User: How does a binder grip a site where hydrophobic helical side chains sit among arginines and aspartates? The target is a bacterial methyltransferase type 11 domain-containing protein, and the binder is a 79-residue minibinder.

Target: MAASTFNANTGDGYELQMGRWSRRLAVPFLAFAGAAAGERVLDVGCGTGSLTFLLAARPDLSAVCGVDCAAPYIEHASRSNPDPRVSFQIGDACALPFEDAAFDRVLSLLMLHFVSEPERAVAEMRRVARPGATVAATVWDGRGGFAASRLFLDTAAALDPAARRLRERAFTRPMTRPGELEAAWHRAGLVEVETAELAIRMEYASFDDYWTPYLGKDGPGAEYIATLNEPARTRLRDAVRSAYLDGEVDGPRSYVAVAWAVKGVVPG

Starting binder: MNEEDREEALKILKRYAQYIVHLYGPDIDSPDVKQMVEIRVNELAEYIEKEGMDPGLDEEELKEVLLKYAEEEAEKARQ

Predicted complex (target, then binder):
Amino acid sequence: MAASTFNANTGDGYELQMGRWSRRLAVPFLAFAGAAAGERVLDVGCGTGSLTFLLAARPDLSAVCGVDCAAPYIEHASRSNPDPRVSFQIGDACALPFEDAAFDRVLSLLMLHFVSEPERAVAEMRRVARPGATVAATVWDGRGGFAASRLFLDTAAALDPAARRLRERAFTRPMTRPGELEAAWHRAGLVEVETAELAIRMEYASFDDYWTPYLGKDGPGAEYIATLNEPARTRLRDAVRSAYLDGEVDGPRSYVAVAWAVKGVVPG
Amino acid sequence: MNEEDREEALKILKRYAQYIVHLYGPDIDSPDVKQMVEIRVNELAEYIEKEGMDPGLDEEELKEVLLKYAEEEAEKARQ
Repeated sequence: MAASTFNANTGDGYELQMGRWSRRLAVPFLAFAGAAAGERVLDVGCGTGSLTFLLAARPDLSAVCGVDCAAPYIEHASRSNPDPRVSFQIGDACALPFEDAAFDRVLSLLMLHFVSEPERAVAEMRRVARPGATVAATVWDGRGGFAASRLFLDTAAALDPAARRLRERAFTRPMTRPGELEAAWHRAGLVEVETAELAIRMEYASFDDYWTPYLGKDGPGAEYIATLNEPARTRLRDAVRSAYLDGEVDGPRSYVAVAWAVKGVVPG
Repeated sequence: MNEEDREEALKILKRYAQYIVHLYGPDIDSPDVKQMVEIRVNELAEYIEKEGMDPGLDEEELKEVLLKYAEEEAEKARQ
């Protein structure tokens, strides 16, 4: 299985960490990427099925297939799947287990920036899409457009030299710089390439709502926290809480999250 | 009004409600659910027009039914 830089342990952990925001992003992403009646659609890096099930609710799609390398995510998605048009499969984005030209649309939500060989993944997405099919993807703008993550990362990096490396990795993930997705689509030979910036609000009810996901088992932030002893964890929590509150009482906060999106067409 | 078209529209609305609760959980009062309800109602209205259906339900009625089904699904999920 090709390497993924996202630590995937449980379906419940993923839902706690990013499920809400993945689902929220999927709405403008689908508006951008489209889908048409009768299409067979592939969701590459489907996780627990957020985009997959949003697609499947449409009565006029022929099939929706989700593929992800994380067995716990696929097991979670498969167990909760009520729809015979929907299938889930364990698979490697860099070597997709599908025939050439099998799909009418190939989509990826928040996957490519966690892939060690993203150009291979794009080539595979193109390979499995039929001539004339749309291939689309979106990834977070982690450095400039991901304010809630920066609240955690910048605070941690100020306290702990080890967290500076965590932050550096988060800011240098592949495909996350302006223009990189577009360039990758062109290099893969996709045509009619279009881009967009997608924005959502990451909304938290309280500091505990913000912080609880970091106590889970999925993702690099939670992974970092698991390395800390109790005094260091308490110090970090208190500092992040101070940043979340920013001189106001505990309560709701809203942070922008921006994603780069690209789509292109497989030439005839 | 065509009774078969009405039954089909109601079936689609039930499917939408099931997916909404599956994706967003039983708290159907959230802004995300409200947005998704609007999206699905518009989508069904377009499907009805494209297919030439006459279910005897206008968009506001489609919305009301979807919300009713979503509450029913949310109640099942809480059990």

Model: It has to cover the nonpolar surface without stranding nearby charges. Every structure and outcome here is predicted, and none comes from measured binding.

User: What is swapping the binder's tyrosine 19 to glutamate and leucine 23 to phenylalanine likely to do to binding?

Model: Likely diminish it, so the starting design remains the incumbent. Tyr19, on the first helix, packs against the target's Phe53, Ala56, Ala57 and Pro82 and hydrogen-bonds to Asp83, which glutamate might repel. Binder Leu23 also meets Phe53. The variant has no reliable pose, so blame is uncertain.

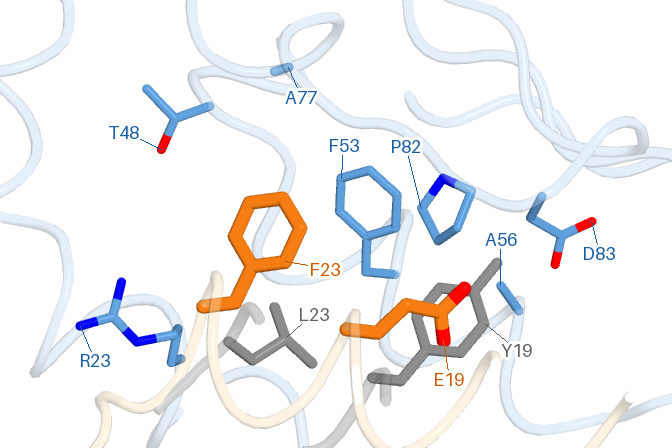
Tyrosine 19 to glutamate and leucine 23 to phenylalanine near target Phe53 and Asp83, with old side chains gray, new ones orange and target residues blue. Dashes in these pictures mark polar contacts in a single prediction; some don't hold up in repeat predictions, and the text doesn't count them.

User: After arginine 15 to glutamate and tyrosine 19 to leucine, does it bind more or less avidly?

Model: Much less avidly, the prediction suggests, with no dependable placement. Binder Arg15 sits near the target's like-charged Arg85, so reversal looks sensible, but leucine lacks Tyr19's ring and its hydroxyl for target Asp83.

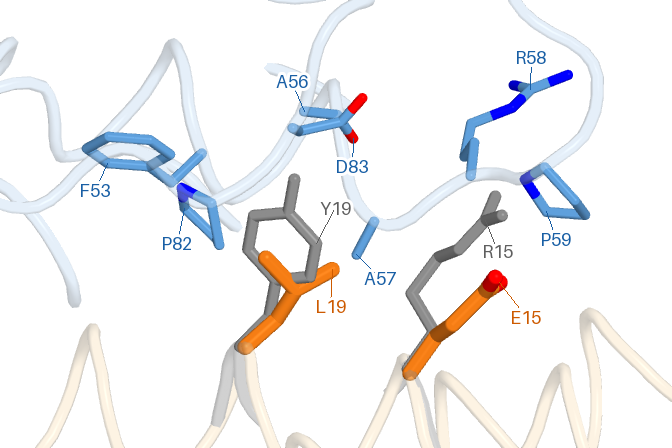
Arginine 15 to glutamate and tyrosine 19 to leucine, overlaid on the earlier pose near target Phe53 and Asp83.

User: Predict how tyrosine 24 to leucine and glutamate 43 to leucine shift affinity.

Model: Downward; predicted affinity drops sharply. Binder Tyr24 lies against the target's Arg23, while Glu43, on the second helix, only grazes target Arg58. An aromatic ring may suit arginine better, though the new pose is too uncertain to tell.

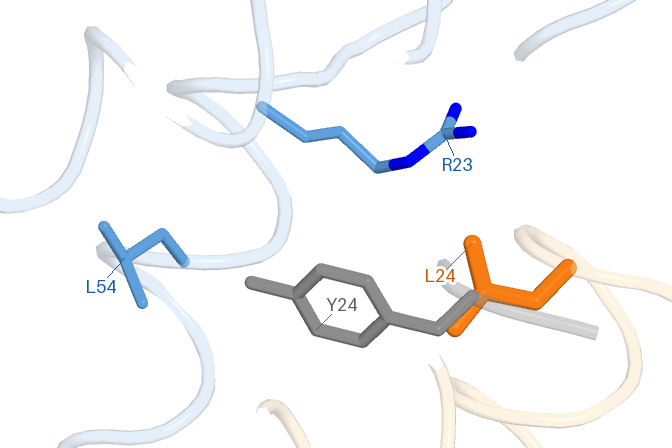
Tyrosine 24 to leucine, with target Arg23 and Leu54.

User: Is the variant with leucine 23 to histidine and arginine 40 to valine a stronger binder?

Model: No, it is predicted to be weaker, and its position is unresolved. Binder Leu23 nestles among the target's Arg23, Ser50, Phe53 and Leu54, perhaps too greasy a spot for histidine. Valine also cannot reproduce Arg40's side-chain hydrogen bond to the backbone of target Leu54.

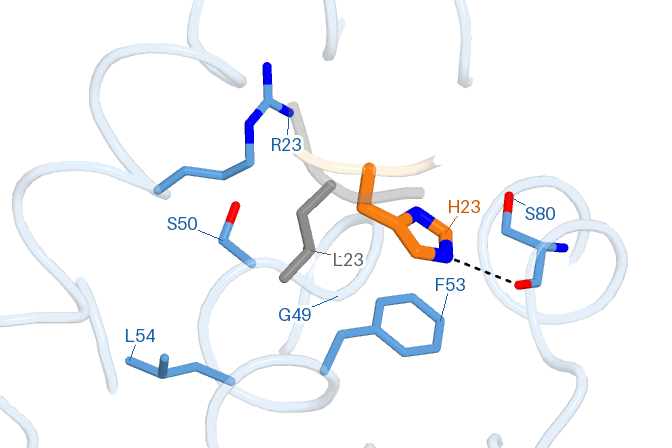
Leucine 23 to histidine, with target Arg23, Phe53 and Leu54.

User: What are arginine 15 to isoleucine and tyrosine 16 to phenylalanine likely to do?

Model: Likely diminish binding. Phe16 rests on the target's Ala57 just as tyrosine does, and Ile15 has no lasting contact. The like-charge encounter with target Arg85 disappears, so the contacts leave this loss unexplained.

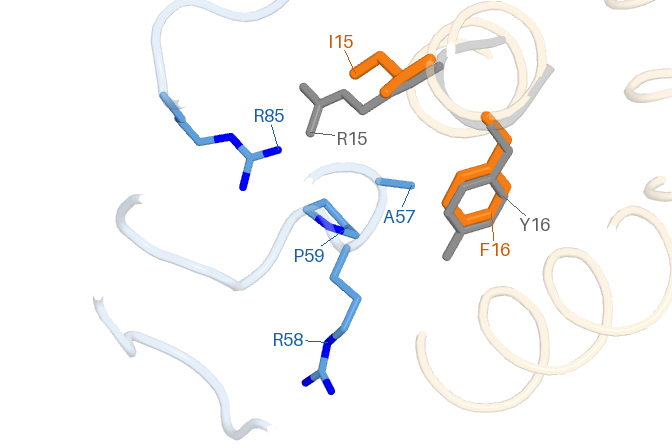
Arginine 15 to isoleucine and tyrosine 16 to phenylalanine, with target Ala57 and Arg85.

User: With tyrosine 19 to arginine and aspartate 32 to glutamate, is binding more or less avid?

Model: Far less avid, it seems, and no trustworthy pose emerges. Arginine could pair with the target's Asp83 but may cover the nonpolar patch poorly. Glutamate's extra length might also disturb binder Asp32's salt bridge with target Arg24.

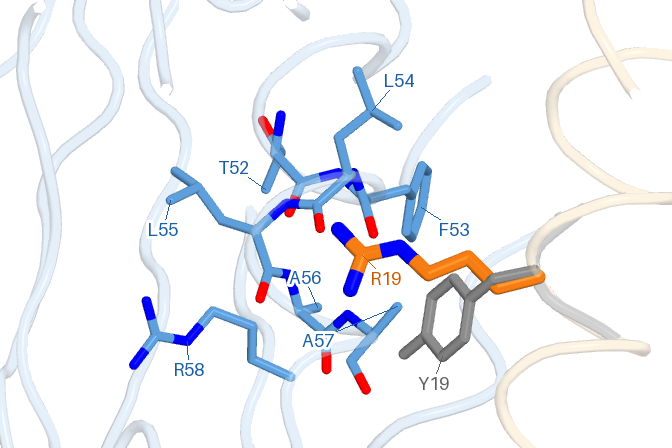
Tyrosine 19 to arginine, overlaid on the earlier pose near target Phe53 and Ala57.

User: Which way do glutamate 43 to phenylalanine and lysine 50 to arginine move affinity?

Model: Neither way; it is likely about unchanged, and the incumbent stays. Phe43 packs on the target's Ala57 and Arg58. Position 50, previously without steady contact, bridges to target Asp60 but approaches like-charged Arg58. Binder Tyr19 and Leu23 shed some packing, so gains and losses may cancel.

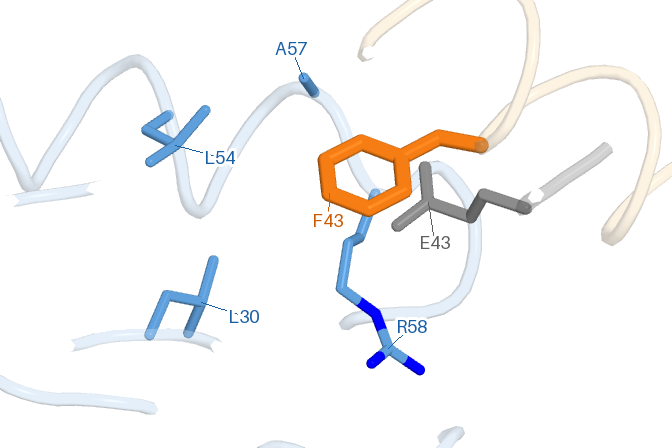
Glutamate 43 to phenylalanine, with target Ala57 and Arg58.

User: Do glutamine 18 to methionine and isoleucine 20 to leucine make a stronger binder?

Model: Yes, stronger by prediction, and both enter the incumbent. Neither original residue holds a steady contact, nor does Leu20, but Met18 reaches the target's Pro82. A flexible nonpolar chain plausibly suits that proline ring, although the two swaps are not separated.

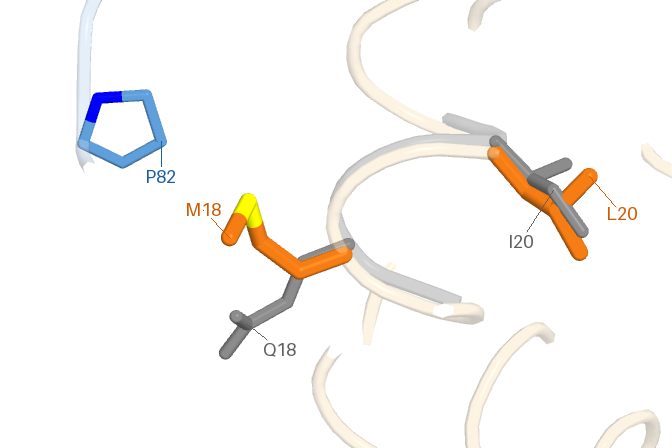
Glutamine 18 to methionine and isoleucine 20 to leucine, with target Pro82.

User: What should arginine 15 to asparagine and tyrosine 19 to tryptophan do to binding?

Model: Likely diminish it greatly, leaving the pose in doubt. In this incumbent, Arg15 forms a salt bridge with the target's Asp83, which neutral asparagine cannot. Tryptophan stays aromatic but is bulkier and lacks Tyr19's hydroxyl, so Asp83 may lose both partners.

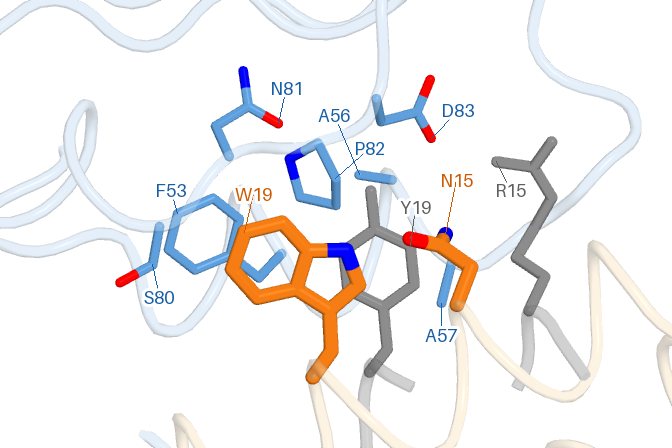
Arginine 15 to asparagine and tyrosine 19 to tryptophan, with target Phe53 and Asp83.

User: After glutamate 43 to phenylalanine and glutamate 59 to lysine, does it bind more or less avidly?

Model: More avidly, according to the prediction, and both are kept. Phe43 again turns a glancing contact into packing on the target's Ala57 and Arg58, and binder Tyr16 gains a hydrogen bond to Ala57's backbone. Position 59, on the third helix, has no stable contact before or after. Phe43's earlier trial was neutral, so its partner swap or the changed background may matter.

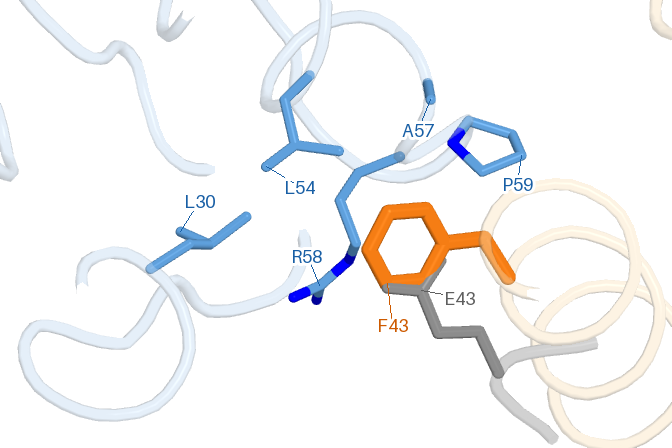
Glutamate 43 to phenylalanine, with target Leu54, Ala57 and Arg58.

User: Predict the affinity shift for tyrosine 16 to tryptophan and lysine 50 to methionine.

Model: Steeply downward, in all likelihood. Trp16 adds contact with the target's Pro59 but forfeits the hydrogen bond to Ala57, while position 50 stays marginal. Binder Ile12 loses target Pro59 and binder His22 loses target Phe53, suggesting the larger ring unsettles the helix's fit.

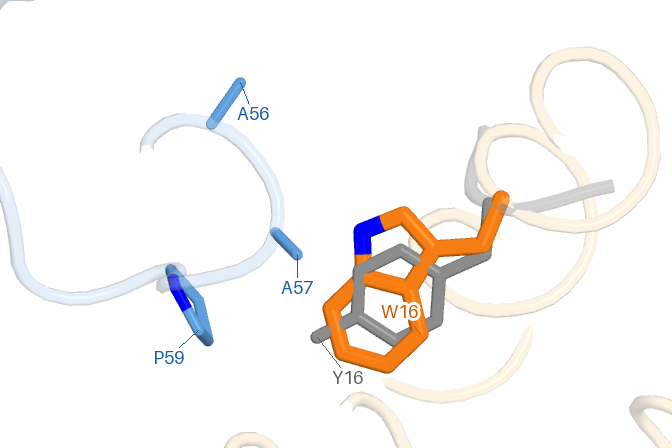
Tyrosine 16 to tryptophan, with target Ala57 and Pro59.

User: Is the variant with isoleucine 12 to histidine and arginine 15 to methionine stronger?

Model: No, it is predicted to be far weaker, with no credible placement. Histidine may replace Ile12's nonpolar contact with the target's Pro59 poorly, and methionine cannot keep Arg15's salt bridge to target Asp83.

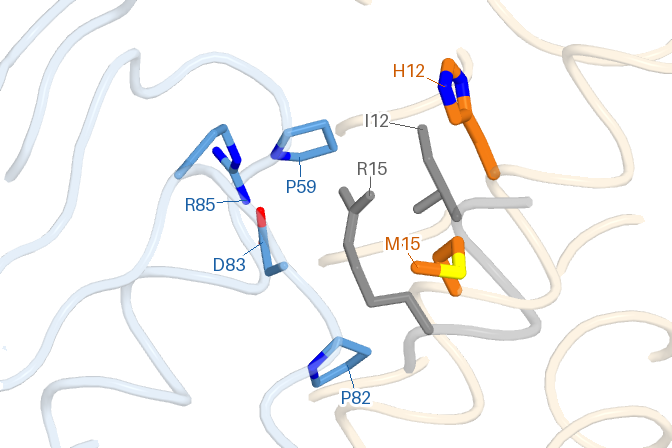
Isoleucine 12 to histidine and arginine 15 to methionine, overlaid on the earlier pose near target Pro59 and Asp83.

User: What are leucine 23 to glutamate and tyrosine 24 to arginine likely to do?

Model: Likely diminish binding severely. The pose is unreliable, but the swaps would put charge where binder Leu23 covers the target's Phe53, and a positive group where binder Tyr24 meets the target's positive Arg23.

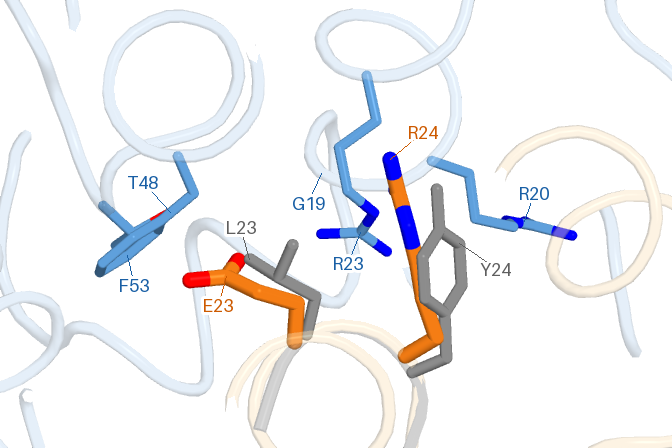
Leucine 23 to glutamate and tyrosine 24 to arginine, overlaid on the earlier pose near target Arg23 and Phe53.

User: After isoleucine 28 to threonine and arginine 40 to methionine, is binding more or less avid?

Model: Much more avid, as predicted, and both are kept. Met40 packs on the target's Ala57 as arginine does, but without a charge, which may suit that nonpolar surface. Loop position 28 has no steady contact either way. Binder His22 gains a hydrogen bond to target Thr48's backbone, and binder Met36 regains target Leu54. Neither swap can claim sole credit.

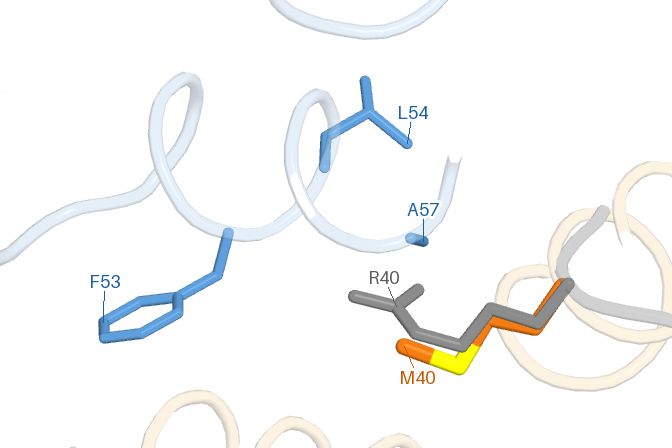
Arginine 40 to methionine, with target Phe53, Leu54 and Ala57.

User: Which design is best overall?

Model: This incumbent, carrying Met18, Leu20, Thr28, Met40, Phe43 and Lys59. It is predicted to bind far better than the start, with a confidently modelled interface.

Final binder: MNEEDREEALKILKRYAMYLVHLYGPDTDSPDVKQMVEIMVNFLAEYIEKEGMDPGLDKEELKEVLLKYAEEEAEKARQ

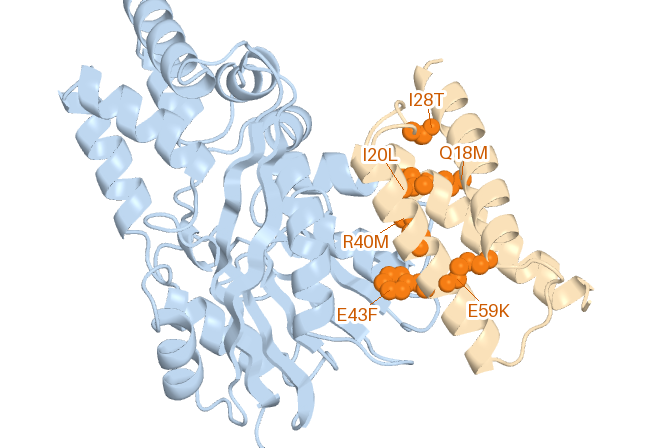
The final complex, with target pale blue, binder pale orange and changed side chains as orange spheres.

User: So what does this target want?

Model: The predictions favor nonpolar coverage of its Phe53, Leu54 and Ala57 by the binder's Tyr19, Leu23, Met36, Met40 and Phe43, with Ile12 and Met18 on the flanking prolines. They favor polar partners around that patch: binder Tyr19 and Arg15 by target Asp83, Tyr16 and His22 bonded to target backbone, and Asp32 opposite target Arg24. Binder Tyr24 supplies a ring for target Arg23.

They disfavor replacing binder Arg15, Tyr19 or Tyr24, changing Tyr16's ring, or putting polar or bulkier residues at binder position 23. All swaps come in pairs, however, so each single-position preference remains an inference.